# Minibinder interface with a Bacteroidota thioesterase

The binder covers an exposed β-strand of the target, together with parts of the neighbouring helices and loops. The target is a thioesterase from an unclassified member of the Bacteroidota, and the sequence used may be a single domain of it.

Target sequence: MNRKITLDLFNHSIPVQIRFNDLDLMGHVNNTEYINYFGVGRLHYFNLVFENIIDWKNYGVVLVNTCVDYIKPIYLNDTITVFSRTSRIGTKSFEMEQGIFNQKNELNSINKSVIVCYDFFKNISIETPQVWKEKLQKFERNSL

Starting binder, 75 residues: QLYPPRNRRLLARVRTRSGGWRRTYELFLVRNPAGEERHLLTIDAFHPARNRHELDQFPATAENVAEVLRLAAAQ

Folding the sequences together gives this model.
């Protein structure tokens, strides 16, 4: 597996709390919890980048695909941070890359996602609004 | 998120194993923001040897619905 995610690619991060109930019987965080950690980071990223410009009642984004690679186990005593960035802007979609890093800056997991811009009333994908593209490009200009 | 878990009603589930992948297909009934009922198909695929998940979700077509229901009835 090729991994191309390094800390210097990211302008966004958020620490995420590990809870006792996240652990499996081996004392490692269950793989399913990584997906939740990435989700917390992704939501925070959207709120930071888009603020109040999205009319969530009518429009938004749909996570249509996500791939998670589990690289290094997370233990209860670890301190983890989720890093998030937009890696590509398409016509009706954008792609995100996320990494979970521990307190030693070791990579625990990689997540790559495809996110589609969506009209909830018509149940169809839409072109990414220009103002959304501008916010993403401005936030990510050193990584795109 | 489109259709958070609390707003989904499970209609069918199918599990398959092929090529090292463990796949779970779930067909849900959901409501869009306009209150209209829609079908959502989710696919959770895990490859133990690669230690990798692939997750897809999308509005199900009539063909998707028919296929998932056929496979579920066969299990």

All structures and changes in binding described here come from computer predictions, with no laboratory measurement behind them.

In the starting design, binder residues 51 to 57 form its fourth strand and pair with the target strand from L63 to Y70. Binder residues 32 to 34 lie against the target loop carrying F120 and F121. Each mutant is built on, and compared with, the reference, meaning the best design so far. Mutations are always in the binder.

## The paired strands

The first mutant is L55Y+D56R+Q57E. In the starting binder, L55 touches target I35 and T66, D56 hydrogen-bonds to target N65, and Q57 bonds to the backbone of target L63 and V64. The mutant is predicted to bind much more weakly. It has no reliable placement on the target, so the loss cannot be traced to any one mutation.

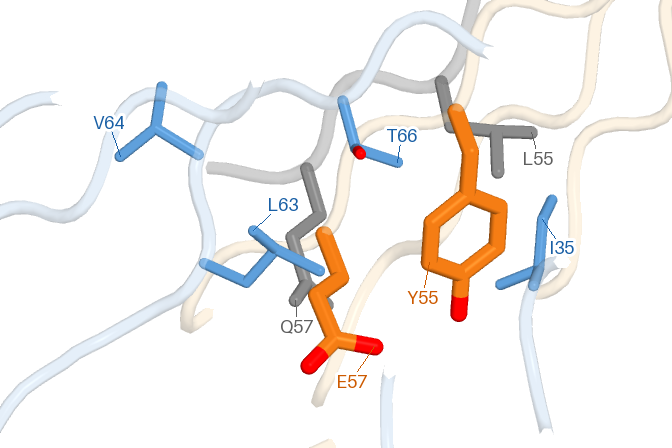
L55Y and Q57E near target I35, L63, V64 and T66, with old side chains in gray, new ones in orange and target residues in blue. Each close-up shows one of several predicted models, with close polar atoms joined by dashes; a bond that most other predictions lack is treated as absent in the text.

H53W replaces a histidine that pairs with the backbone of target V68 and both stacks against and hydrogen-bonds to target Y70. The result is a large predicted loss. The model cannot settle on a complex, possibly because the bigger indole fails to reproduce the fit of the histidine.

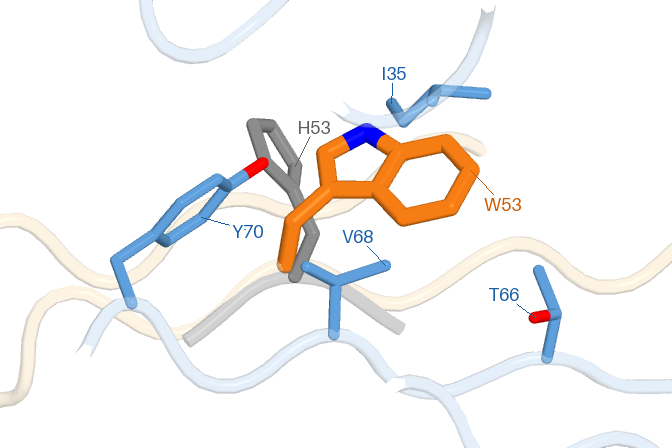
H53W beside target I35, T66, V68 and Y70.

L55I swaps the leucine touching target I35 and T66 for its isomer. This is expected to help, and it becomes the reference. Isoleucine keeps its packing and backbone bond with T66 but leaves I35, while binder L2 and N32 reach target W56 and N123, respectively. β-branched residues favor strands, so isoleucine may steady the pairing.

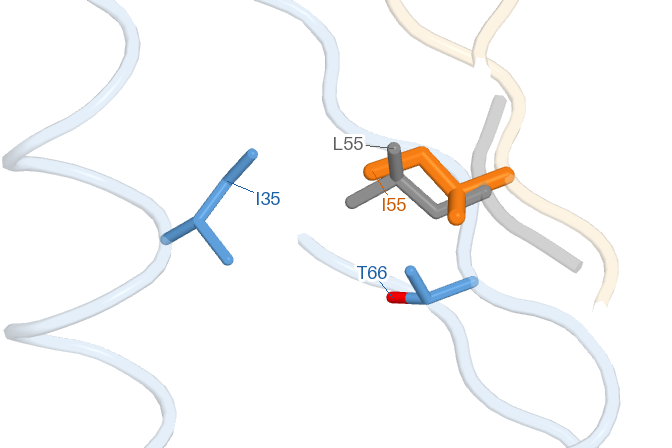
L55I with target I35 and T66.

## The N-terminal loop and the fourth strand

L2I makes the same swap in the binder's N-terminal loop, where leucine now rests on target W56. Predicted binding is essentially unchanged, so L2 stays. The isoleucine lies on target F46 and V61 instead, and binder N32 leaves target N123. One hydrophobic resting place seems as good as another here.

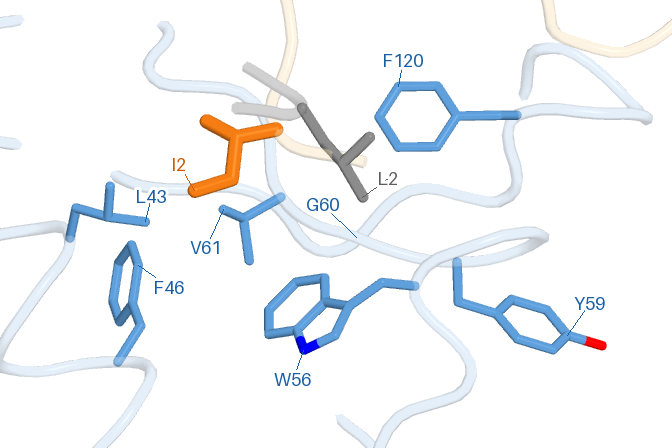
L2I among target residues including F46, W56, V61 and F120.

H53Y+E54R+Q57F alters the histidine at target Y70, the glutamate lying on target C67 and the glutamine bonded to the backbone of target L63. The modelled interaction gets weaker. The tyrosine touches target I35 and Y70, the arginine stays on C67, and the phenylalanine covers target L63 and V64. The hydrogen bonds to Y70 and L63 disappear, and the added packing may not make up for them, though the three effects cannot be separated.

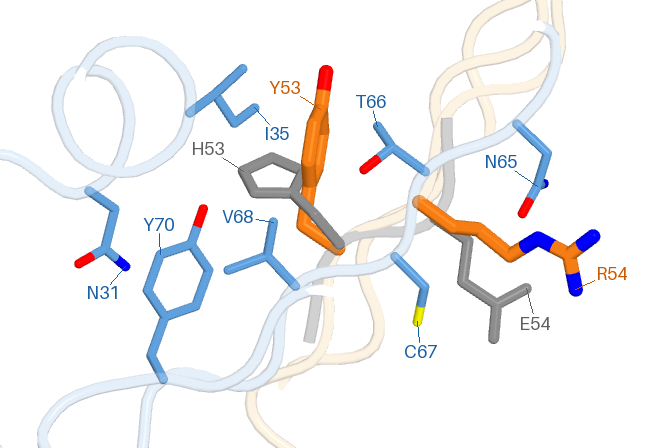
H53Y and E54R near target I35, C67, V68 and Y70.

E54D shortens the acidic side chain on target C67 by one carbon. There is no clear predicted change, and the reference keeps its glutamate. The aspartate gives up C67 for a hydrogen bond to target N65, perhaps an even trade, and the binder's N-terminal loop shifts toward target V62 and Y118.

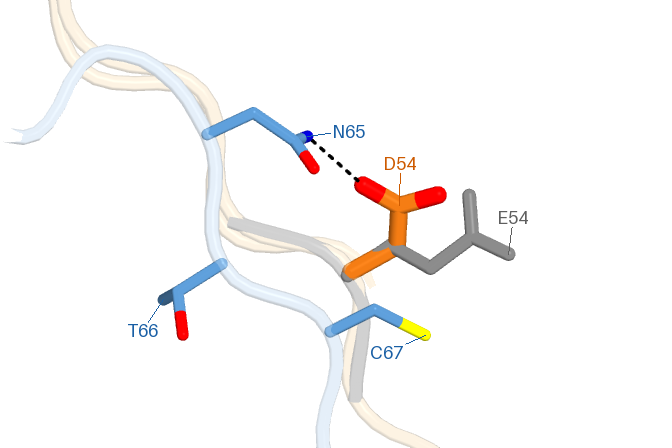
E54D with target N65, T66 and C67.

I55Y puts an aromatic ring in place of the isoleucine packed on target T66. It is expected to hurt considerably. The tyrosine keeps the backbone pairing, adds a backbone bond to target N65 and reaches target I35, while binder L2 leaves target W56. These contacts do not explain so large a drop, although the ring may be too bulky for the site.

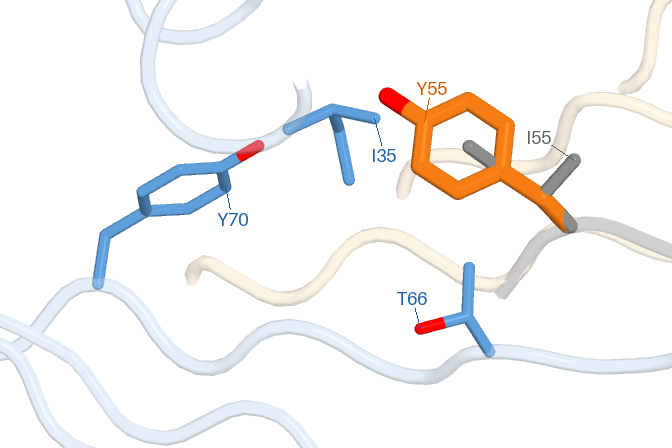
I55Y against target I35, T66 and Y70.

H53Y alone changes only the histidine that stacks on and bonds to target Y70. Predicted binding falls sharply, and no dependable complex emerges. As with tryptophan, a larger ring seems a poor substitute. Why this fares worse than the triple mutant containing it is unclear.

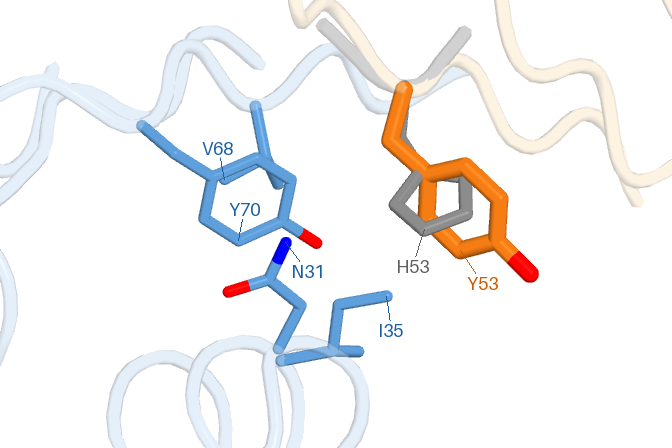
H53Y near target N31, I35, V68 and Y70.

D56P replaces the binder aspartate that hydrogen-bonds to target N65. The modelled interaction becomes far weaker, leaving the binder's position uncertain. Proline lacks a backbone NH and restricts the chain's angles, so it probably distorts the pairing strand.

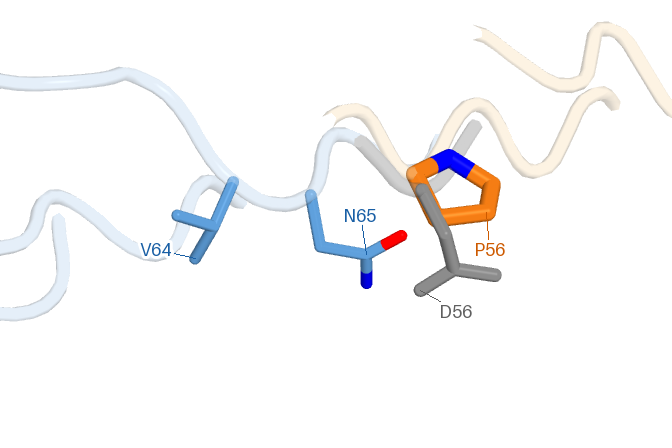
D56P beside target V64 and N65.

## The flanks of the site

F46Y adds a hydroxyl to the phenylalanine in the binder's third strand that leans on target Y70. It is predicted to be neutral and is not kept. The ring stays on Y70 and gains a hydrogen bond to target N31, which may be worth little more than the bonds to water it replaces.

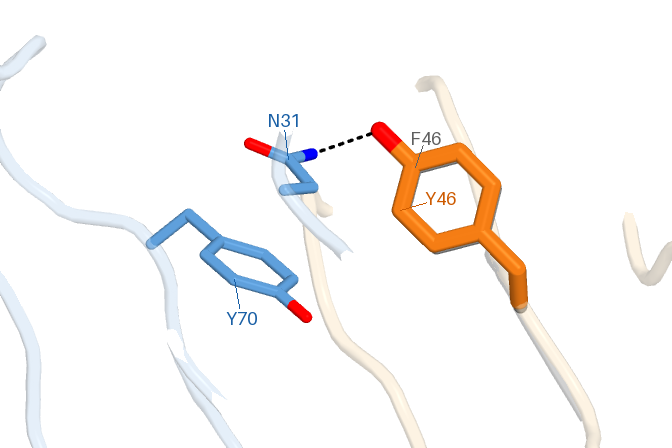
F46Y with target N31 and Y70.

L2A removes most of the binder side chain that rests on target W56. Binding is predicted to stay about level, and the reference is unchanged. Alanine only grazes target V61 and V62. Together with L2I, this suggests that the side chain at position 2 contributes little.

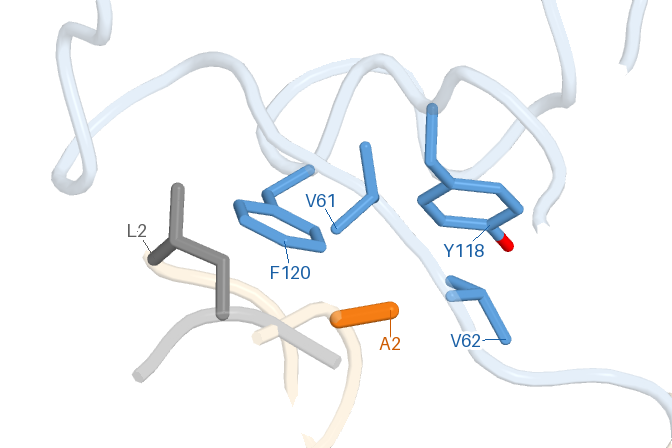
L2A near target V61, V62, Y118 and F120, with the old binder laid onto the new pose.

E36R+H39Y+D56W changes two residues in the binder's third strand and one in its fourth. E36 hydrogen-bonds to target N123, H39 has no lasting contact, and D56 hydrogen-bonds to target N65. The mutant is predicted to bind more tightly, and all three mutations pass into the reference.

The arginine merely brushes target F121 and the tyrosine has no stable partner, while the tryptophan lies on N65. Binder Y3 and N32 also settle against target F120, with N32 bonding to its backbone and leaving N123. Tryptophan's broad face and strand preference make it a plausible contributor, but no mutant isolates it.

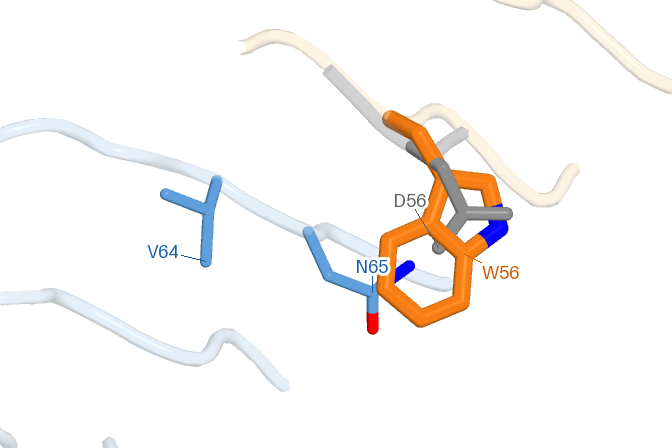
D56W with target V64 and N65.

## The middle of the fourth strand

I55S puts a small polar residue in place of the isoleucine, which now packs on target T66 and makes backbone bonds to target N65 and T66. This brings a predicted loss. The backbone bonds survive, but the packing goes, as does the hydrogen bond from binder H53 to target Y70. Serine is probably too small to cover the threonine.

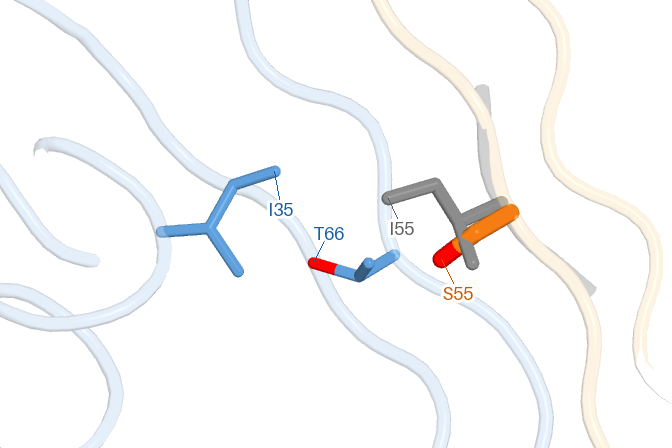
I55S near target I35 and T66.

I55Y is tried again on this reference, replacing the same isoleucine over target T66. It is predicted to bind more weakly, by a smaller margin than before. The ring again touches target I35 and T66, and binder F46 loses contact with target Y70. Taken together, the substitutions suggest that position 55 suits a medium-sized aliphatic side chain.

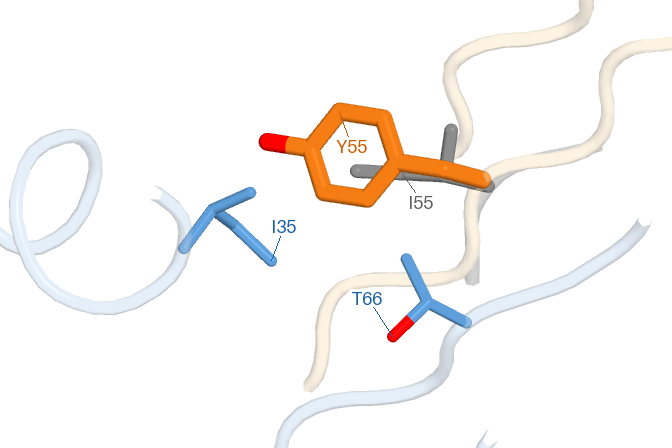
I55Y beside target I35 and T66.

E54D also returns, shortening the glutamate on target C67, now with tryptophan two positions along. The modelled interaction gets stronger, and the mutation joins the reference. The aspartate hydrogen-bonds to target N65 and this time keeps C67 as well. It may also be supplying the bond to N65 that went with D56W, which would explain why it offered no predicted gain while D56 was present.

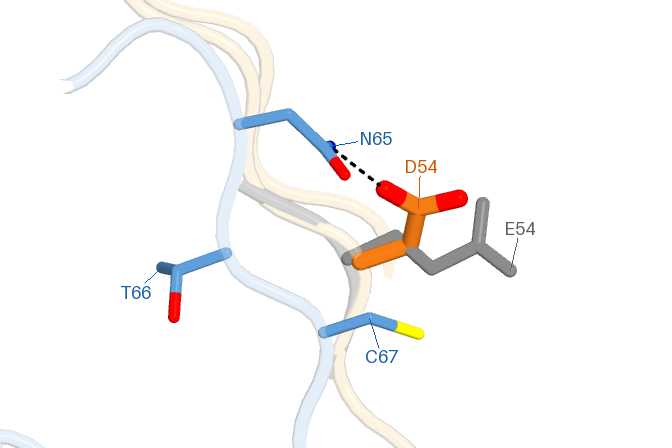
E54D alongside target N65, T66 and C67.

## The strand ends and surrounding contacts

Q1I+N51W+Q57E changes the binder's first residue and both ends of the paired stretch. Q1 hardly reaches target L43, N51 packs on target Y70 and bonds to its backbone, and Q57 bonds to the backbone of target L63 and V64. The predicted loss is large, with no trustworthy bound arrangement. Tryptophan may crowd Y70, and charged glutamate cannot donate a hydrogen bond as glutamine does, but neither is tested alone.

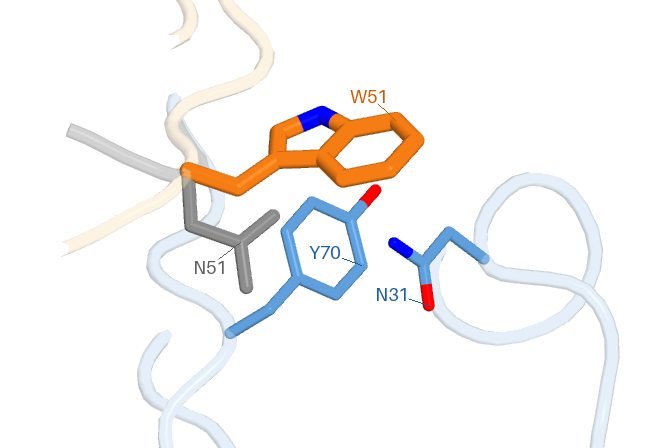
N51W near target N31 and Y70.

R38I+R52M+H53Y replaces three binder residues: R38 on target N123, R52 on target C67 and in a salt bridge with target D69, and H53 at target Y70. The combination is expected to hurt badly. The isoleucine scarcely meets N123, the methionine keeps C67 without the salt bridge, and the tyrosine stacks on Y70 without bonding to it. Binder Y3, R6 and F46 lose contacts too, so the damage appears to spread.

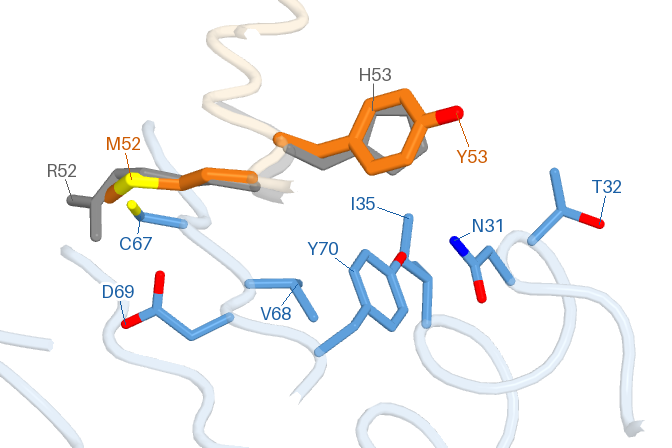
H53Y and R52M with target C67, V68, D69 and Y70.

H53Y by itself, on this reference, again replaces the histidine bonded to target Y70. Predicted binding weakens. Stacking and backbone pairing remain, but the hydrogen bond to Y70 goes, binder F46 leaves Y70, and binder R6 loses its bond to target N36. The histidine's compact, polar ring seems to be what fits. The triple mutant's steeper drop suggests that R38, R52 or both also matter.

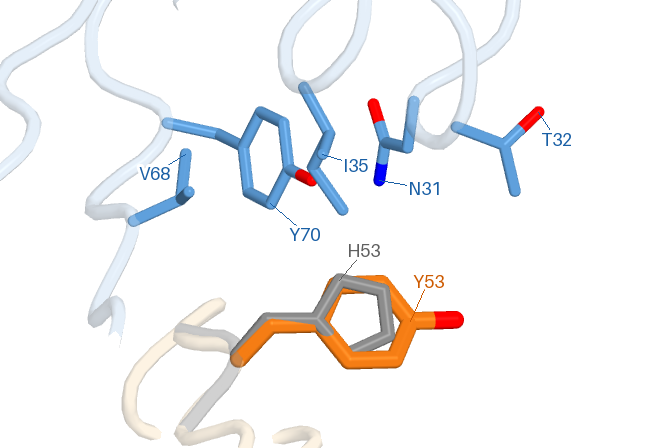
H53Y among target N31, T32, I35, V68 and Y70.

R6I removes the arginine in the binder's N-terminal loop that hydrogen-bonds to target N36. The mutant is predicted to bind more weakly. Isoleucine finds no lasting partner, and binder Y3 comes away from target V62, L63 and F120. New bonds from binder A34 to target K57 and from binder R38 to target Y118 apparently do not compensate. The arginine may hold the loop in place.

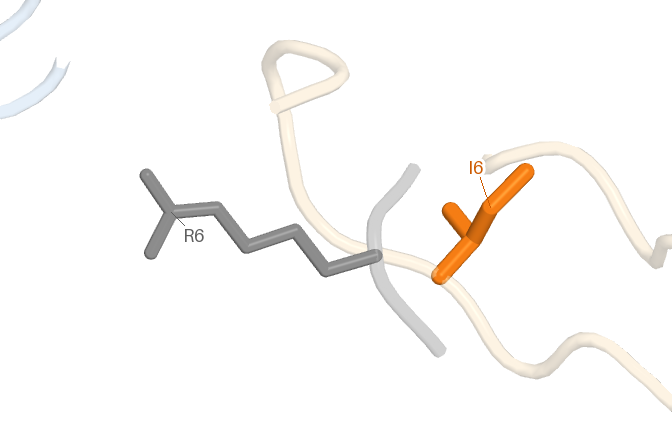
R6I, with the old binder laid onto the new pose and no target residue close enough to draw.

## The complete interface

The best design carries E36R+H39Y+E54D+L55I+D56W. It is predicted to bind much more tightly than the starting binder, and its interface is modelled with confidence.

Final binder: QLYPPRNRRLLARVRTRSGGWRRTYELFLVRNPAGRERYLLTIDAFHPARNRHDIWQFPATAENVAEVLRLAAAQ

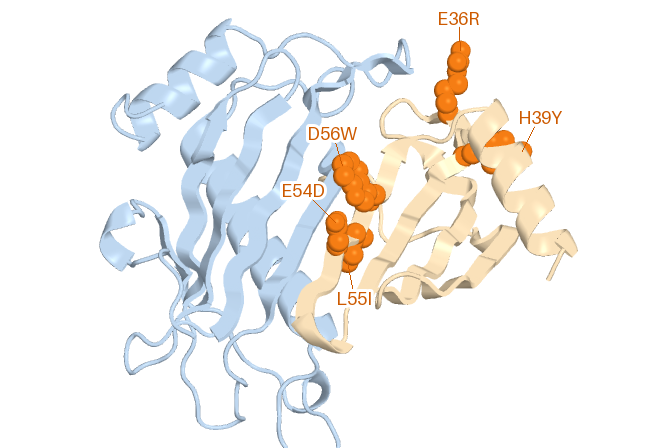
The whole final complex, with the target in pale blue, the binder in pale orange and side chains that differ from the start as orange spheres.

## What this target wants from a binder

The predictions favor an unbroken binder strand, residues 51 to 57, paired with target L63 to Y70. Along it they favor histidine at 53 for stacking and hydrogen bonding with target Y70, aspartate at 54 to reach target N65 and C67, and isoleucine at 55 over target T66. Tryptophan at 56 covers target V64 and N65, though its support comes from a combined mutant. On similarly indirect evidence, they favor keeping the amides N51 and Q57 at the strand's ends and R52 opposite target D69.

Beyond the strand, they favor arginine at 6 for target N36, and the best design has Y3 and residues 32 to 34 gathered around target F120. Position 2 accepts leucine, isoleucine or alanine, and position 46 either phenylalanine or tyrosine. The predictions disfavor larger aromatic rings at 53, tyrosine or serine at 55, proline at 56 and isoleucine at 6.